An arginine, with lysines on either side, juts from a helix at the binding site on our target, V-type ATP synthase subunit E from Kallipyga. Facing it is a 65-residue minibinder of two helices joined by an acidic loop. All structures and binding outcomes here are computed, not measured in the lab.

Target sequence: MSNLKNIVNSIIEDANQEANRIIEDARTKAQAEKQECMDRLTRENQAFDARKPVLEAQIRDRVQTGAEREARNLVLTAKQEAVDRAFNLAKEELTKMGGVQYKKVLDRFLKKVTKSPDLVVEIPKNRNYESSEFTVIKVDDLRSGFRINRGGIRENFDFDQVVDGLRSSLDTEVVQLIAER

Starting binder sequence: MEEELEDEALALLVRLISNLVIIRLMADDDDDDGDDEELREIVEELFDRFSEAWEELQERQRRER

Predicted structure:
Amino acid sequence: MSNLKNIVNSIIEDANQEANRIIEDARTKAQAEKQECMDRLTRENQAFDARKPVLEAQIRDRVQTGAEREARNLVLTAKQEAVDRAFNLAKEELTKMGGVQYKKVLDRFLKKVTKSPDLVVEIPKNRNYESSEFTVIKVDDLRSGFRINRGGIRENFDFDQVVDGLRSSLDTEVVQLIAER
Amino acid sequence: MEEELEDEALALLVRLISNLVIIRLMADDDDDDGDDEELREIVEELFDRFSEAWEELQERQRRER
Repeated sequence: MSNLKNIVNSIIEDANQEANRIIEDARTKAQAEKQECMDRLTRENQAFDARKPVLEAQIRDRVQTGAEREARNLVLTAKQEAVDRAFNLAKEELTKMGGVQYKKVLDRFLKKVTKSPDLVVEIPKNRNYESSEFTVIKVDDLRSGFRINRGGIRENFDFDQVVDGLRSSLDTEVVQLIAER
Repeated sequence: MEEELEDEALALLVRLISNLVIIRLMADDDDDDGDDEELREIVEELFDRFSEAWEELQERQRRER
């Protein structure tokens, strides 16, 4: 009697152990598949996050500096002699700026300037600019643009120099472009 | 005819440079002004027209030997 009960109990115990092993194997496999799916989603999210700053920089370039970048690229593809003539002619064209536009540019610029009692605005002799806020004098050595003089310290916004600065920046980009290809 | 295309391309480039100078002098942190947007639109139009003139000039030079 007790020998038979021990044999039956052993068979039942073995069957229970096998059932538990099957269940645990299934749980382990399901957990591994779930983890693999989660890891894949994490990698995909990380790849998207890595692309986002590049996309944002591309949008920012188009919105903030797109026109300047496009102009620089066009100059880089132009013949050198035509480019040289274009910059020189632009200097001459800026000396012919209409009085309304000149006033508009200077008005806008002076909004940014901190007013002080020793500030003098220097303009070319062929220009007229009237202001109740600023002292304006005409000078002989300026053909375009303007200067800001604070007690003998001059900040020069001569249009010829702004053009030269733009050209120098574009020439640097040409050298950099050639070095990359 | 060839000199007319070169003069047109040169004139467009001169206007583009002149407007870029104006943009640099007028630009600041307060750029919600409609004038800044109008200047950008003018530069974009000049860029498109310059690109067309430049492509025609390059095609004519390619045929010339």

Each mutant is made from the current lead, the best design so far, and compared with it. Substitutions are always in the binder.

## Mutant 1: I17V and Q61N

Ile17, on the binder's first helix, rests against target Ala86, Phe87 and Ala90, while Gln61, on the second, grazes target Lys79. In predicted binding, the pair is a step backward, and the starting design stays. The mutant cannot be placed reliably on the target. Valine may be too short to fill the space, though Q61N could contribute.

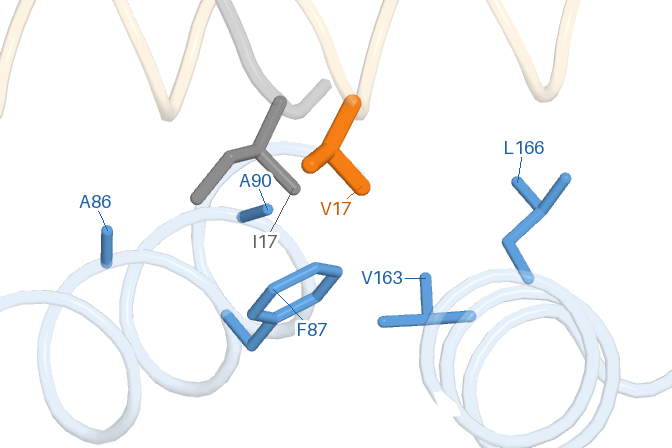
I17V beside target Ala86, Phe87 and Ala90, with the old side chain gray, the new one orange and target residues blue. These views use one predicted model apiece and draw its polar contacts as dashes; the discussion ignores those that don't recur across predictions.

## Mutant 2: L20M and E64A

Leu20, on the first helix, lies against target Glu68, and Glu64, near the binder's end, has no lasting contact. For predicted binding, the pair is beneficial and becomes the current lead. The binder shifts, so that Met20 meets target Leu166 and Ile17 also reaches target Val163. Flexible methionine has plausibly found a better, nonpolar partner.

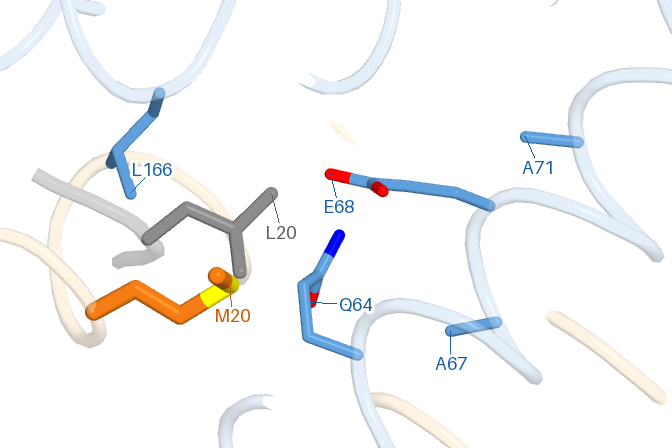
L20M with target Glu68, Ala71 and Leu166.

## Mutant 3: V21M and R40Q

Val21 nestles among target Leu94, Val162, Val163 and Leu166, whereas Arg40, on the second helix, has no steady partner. Against the current lead, this mutant is expected to lose heavily on binding. No dependable pose emerges, perhaps because methionine overfills a snug hollow.

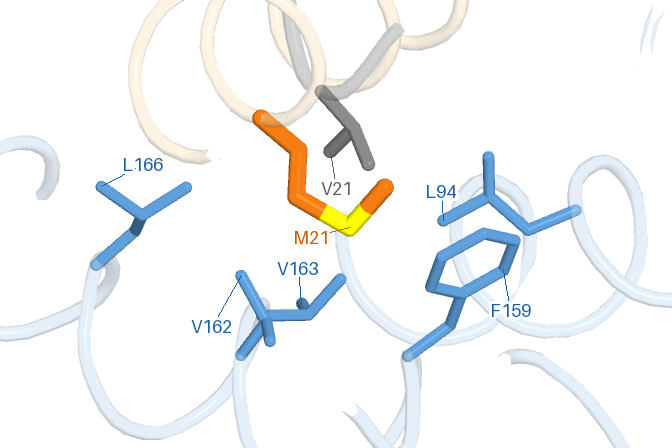
V21M among target Leu94, Val162, Val163 and Leu166.

## Mutant 4: L25K and D31S

Leu25, late in the first helix, contacts target Val105, Phe157 and Phe159, and its backbone hydrogen-bonds to target Lys112. Loop residue Asp31 forms a salt bridge with target Lys111. These substitutions sharply decrease predicted affinity, leaving the pose uncertain. Burying lysine's charge among hydrocarbons is the likeliest cost, although losing the aspartate may add to it.

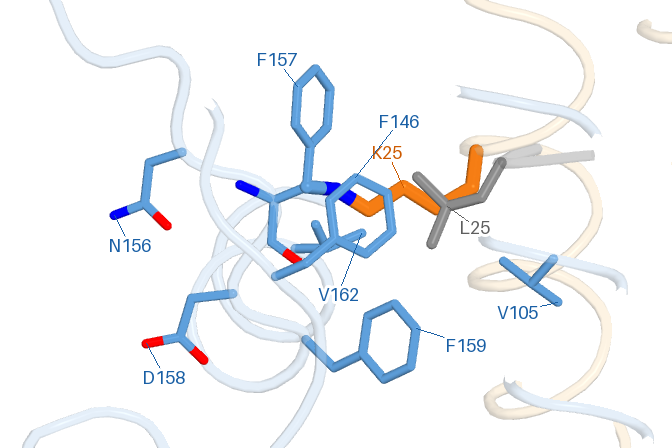
L25K with target Val105, Phe146, Phe157 and Phe159.

## Mutant 5: D33S and R40E

Asp33, in the loop, makes a salt bridge with target Arg108, and binder Arg40 is unengaged. The pair is predicted to roughly preserve affinity and is not kept. Ser33 lets go of the arginine, while binder Glu55 gains a bridge to target Arg181. Either one bridge offsets the other, or the original is worth little, as is common for exposed ion pairs.

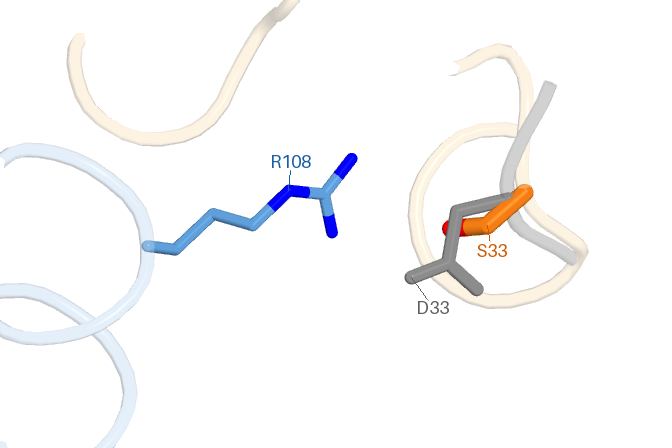
D33S near target Arg108, with the old binder laid onto the new pose.

## Mutant 6: L10E and I17E

Both original residues touch target Ala86 from the first helix, and Ile17 also meets target Phe87, Ala90 and Val163. Modelled binding worsens greatly, with no trustworthy pose. Glutamates here would probably have to shed water without finding a countercharge.

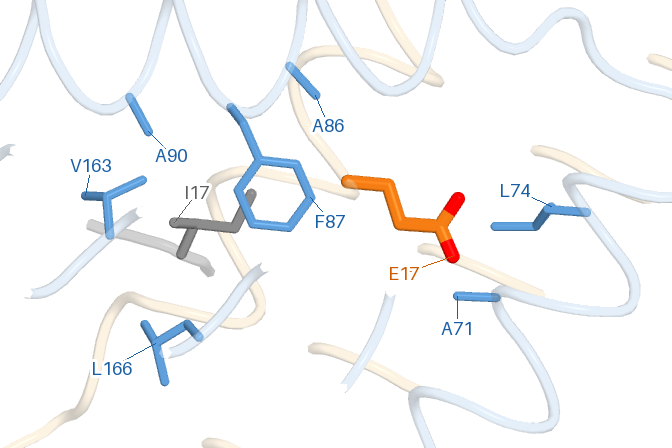
I17E near target Ala86, Phe87, Ala90 and Val163, with the mutant laid onto the earlier pose.

## Mutant 7: L25I and F50P

Leu25 sits against target Val105, Phe157 and Phe159, while Phe50, on the second helix, has no stable contact in the current lead. In predicted binding, this is a long step backward, and the binder's placement is unresolved. Proline lacks the backbone hydrogen a helix needs and may break it, so we cannot judge isoleucine's fit separately.

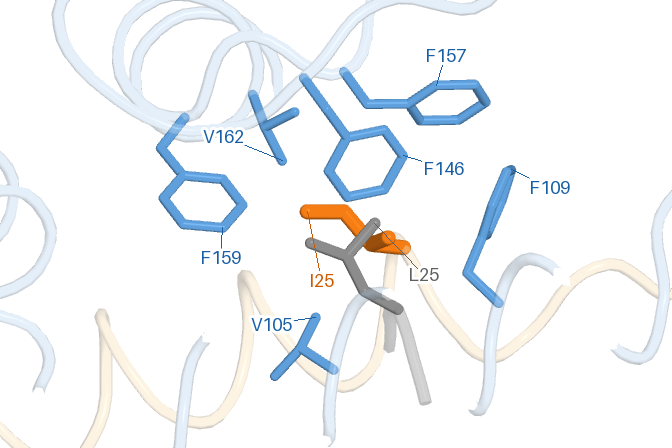
L25I with target Val105, Phe109, Phe157 and Phe159.

## Mutant 8: S18Y and M26E

On the first helix, Ser18 touches target Leu94. Met26 lies along target Val105 and Arg108, with a backbone hydrogen bond to the latter. The pair is harmful to computed binding and yields no reliable pose. Tyrosine's rigid ring may fit poorly, or glutamate may be a poor replacement for methionine's nonpolar surface despite the nearby arginine.

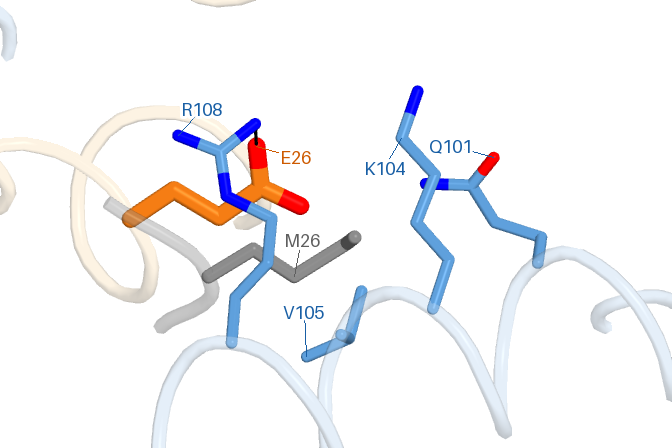
M26E with target Lys104, Val105 and Arg108.

## Mutant 9: D29L and W54Y

Neither Asp29 in the loop nor Trp54 on the second helix holds a steady contact at this stage. Against the current lead, the mutant is predicted to lose badly on binding. Its pose is uncertain, and the contacts do not explain the loss.

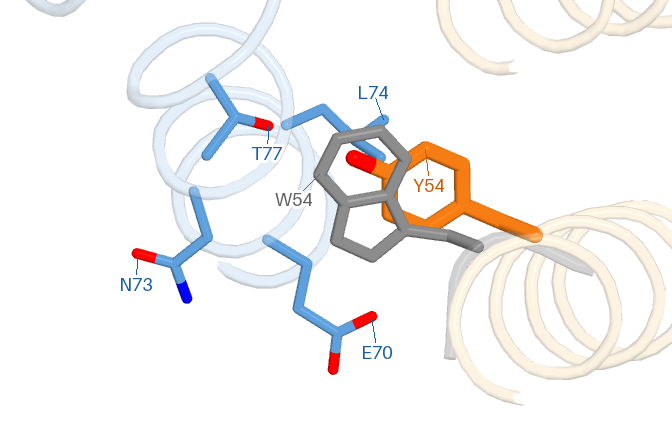
W54Y near target Glu70, Asn73, Leu74 and Thr77, with the mutant laid onto the earlier pose.

## Mutant 10: R40E and Q61R

Arg40 and Gln61, both on the second helix, lack consistent target partners. Predicted binding more or less holds, and the current lead stays. The new side chains are equally unengaged, which probably explains why their charges matter little.

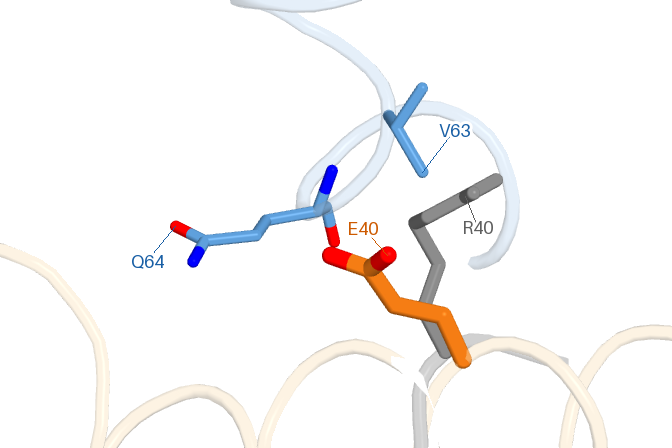
R40E near target Val63 and Gln64, with the old binder laid onto the new pose.

## Mutant 11: V21T and I23L

Val21 occupies the hollow formed by target Leu94, Val162, Val163 and Leu166, while nearby binder Ile23 has no regular contact. In predicted binding, the pair is an improvement and becomes the current lead. Thr21 keeps those neighbors except Leu166, Leu23 stays free, and binder Ile22 gains target Leu94. Threonine is close to valine in shape, unlike methionine, so size may matter more here than polarity. Either substitution could be responsible for the gain.

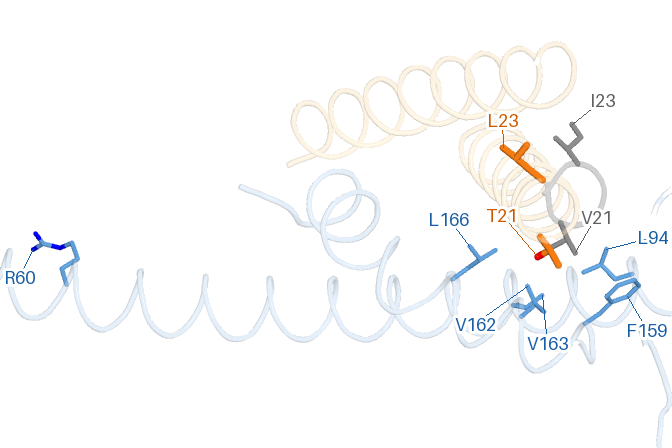
V21T and I23L with target Arg60, Leu94, Val162 and Val163.

## Mutant 12: V14L and R65N

Val14, on the first helix, fits against target Ala86, Leu89 and Ala90, and the binder's terminal Arg65 is unengaged. The substitutions greatly decrease computed affinity. Leu14 loses target Ala86, and binder Ser18 and Ile22 both lose target Leu94, despite new contacts from Leu10 to target Ala82 and Asp35 to target Arg108. The larger leucine may wedge the helix out of its seat.

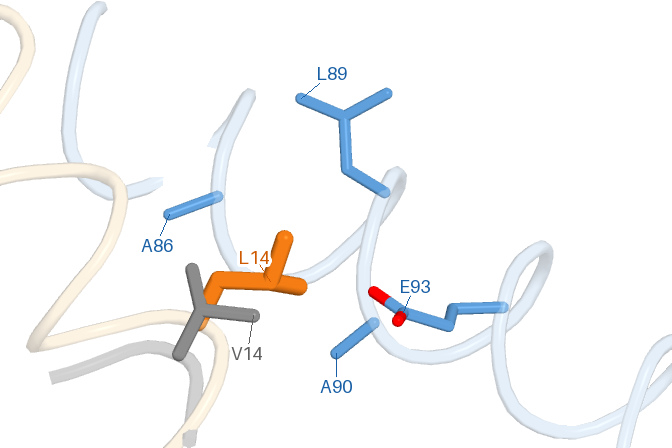
V14L with target Ala86, Leu89, Ala90 and Glu93.

## Mutant 13: F50E and E55I

In the current lead, the second helix's Phe50 now presses on target Leu177 and Ile178, and Glu55 brushes that same leucine. The pair is predicted to reduce affinity severely. No convincing pose remains, plausibly because a charge replaces an aromatic ring on a hydrophobic patch.

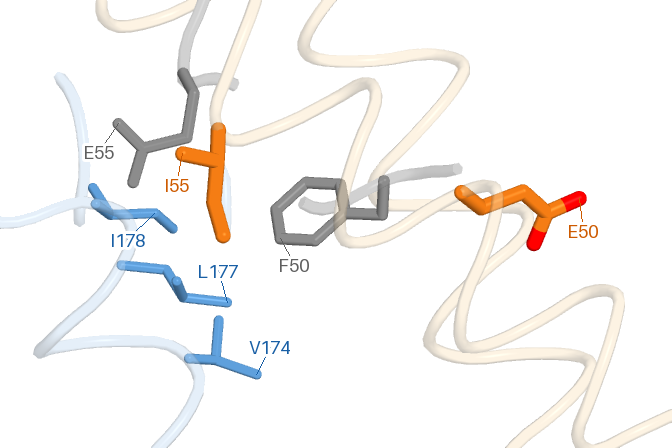
F50E and E55I near target Val174, Leu177 and Ile178, with the mutant laid onto the earlier pose.

## Mutant 14: I17L and M20I

Ile17 contacts target Ala86, Phe87, Ala90 and Val163, and Met20 now spans target Leu166 and Leu170. Modelled binding worsens. Leu17 trades target Val163 for Leu170, Ile20 reaches only target Leu166, and binder Trp54 loses target Leu177, although Met26 gains a backbone hydrogen bond to target Arg108. Since both replacements are hydrophobic, shape is the likely issue.

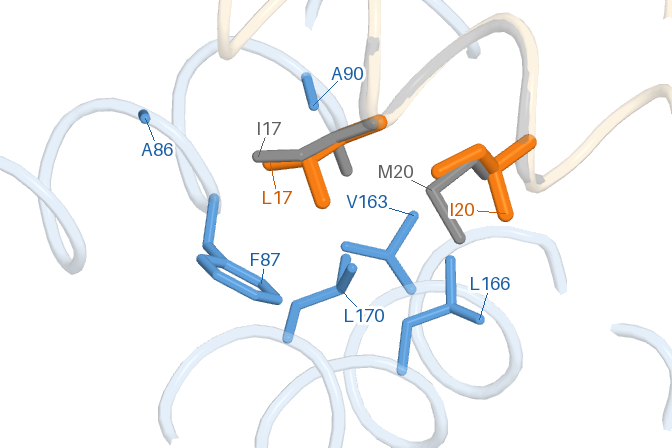
I17L and M20I with target Phe87, Val163, Leu166 and Leu170.

## Mutant 15: D31N and E55R

Asp31 now forms a salt bridge with target Arg108, and Glu55 skims target Leu177. In predicted binding, the pair is neither a clear gain nor a loss, and it is set aside. Asn31 gives up the bridge, and Arg55 only grazes target Leu177 and Glu180. Binder Ser18, Asp35 and Gln58 also lose their links to target Leu94, Lys104 and Lys79, respectively. These mostly polar contacts appear dispensable.

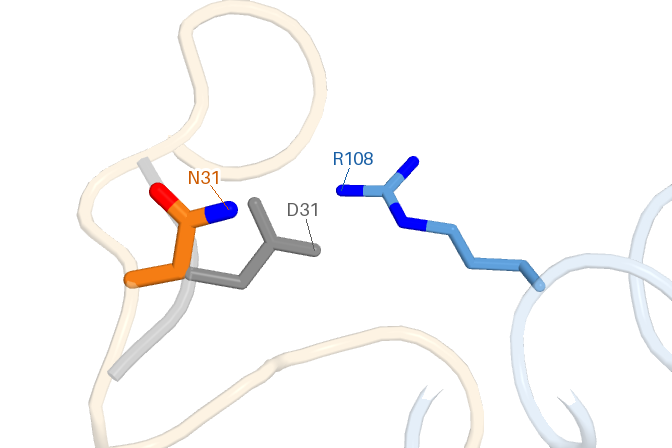
D31N with target Arg108.

## Mutant 16: S18M and D32P

Ser18 touches only target Leu94, and Asp32, in the loop, has no fixed partner. For predicted binding, the pair is beneficial and becomes the current lead. Met18 stretches across target Ala90, Glu93 and Leu94, and Pro32 brushes target Arg108, while Ile22 loses target Leu94 and Trp54 loses target Leu177. Methionine may mold to this surface where tyrosine cannot, though proline could also help by stiffening the loop.

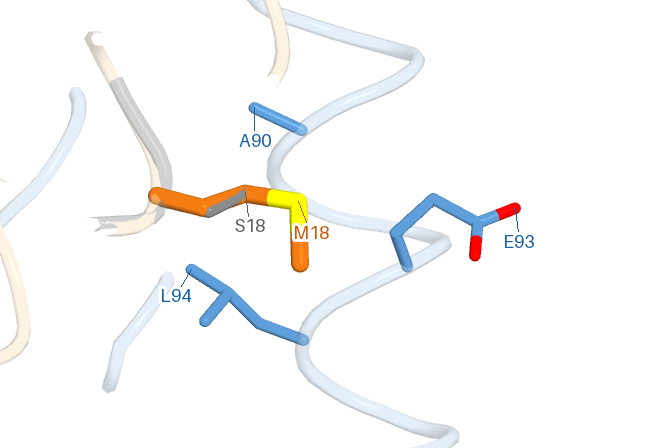
S18M near target Ala90, Glu93 and Leu94, with the old binder laid onto the new pose.

## Mutant 17: M20E and Q58R

Met20 rests on target Leu166, and Gln58, on the second helix, lightly touches target Lys79. Against the current lead, this mutant is expected to lose on binding. Glu20 still meets target Leu166, Arg58 contacts target Arg181 and forms a salt bridge with target Glu180, and Trp54 hydrogen-bonds to the backbone of target Leu177. Placing a charge against leucine probably costs more than these additions repay.

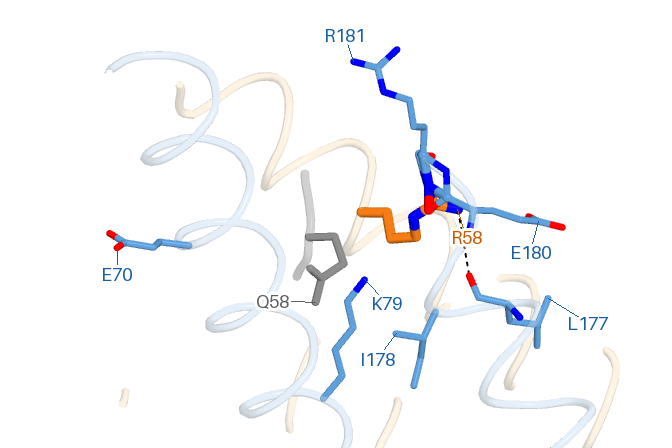
Q58R with target Lys79, Leu177, Glu180 and Arg181.

## What the target wants

The best design is mutant 16, which carries S18M, L20M, V21T, I23L, D32P and E64A. It is predicted to bind far better than the start, with a confidently modelled interface.

Final binder sequence: MEEELEDEALALLVRLIMNMTILRLMADDDDPDGDDEELREIVEELFDRFSEAWEELQERQRRAR

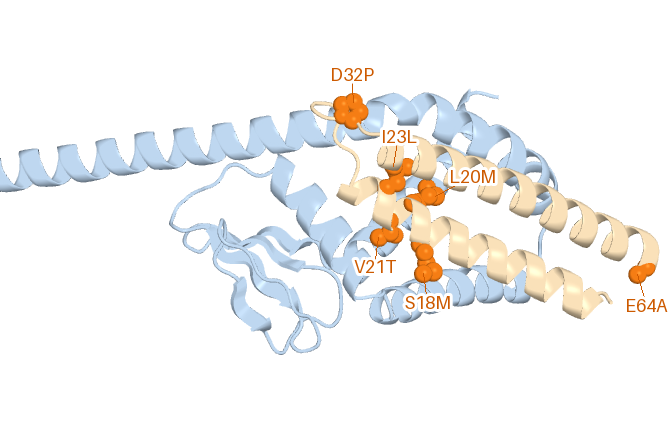
The final complex, with the target pale blue, the binder pale orange and side chains that differ from the start as orange spheres.

The predictions favor a largely nonpolar first helix with carefully sized side chains, though paired substitutions make each preference an inference. Binder Leu10, Leu13, Val14 and Ile17 cover the surface around target Ala86, with compact valine preferred at 14 and isoleucine at 17. Flexible methionines suit positions 18 and 20, reaching target Leu94 and Leu166. Position 21 calls for something small, such as threonine, and Leu25 fills the pocket lined by target Phe109, Phe146, Phe157 and Phe159.

At the rim, binder Met26 lies along target Val105 and Arg108, and the binder's aspartates complement target Arg108 and Lys104, though individual salt bridges seem expendable. The predictions argue against charges on the nonpolar face, extra bulk at 14 or 21, and proline or glutamate in place of binder Phe50.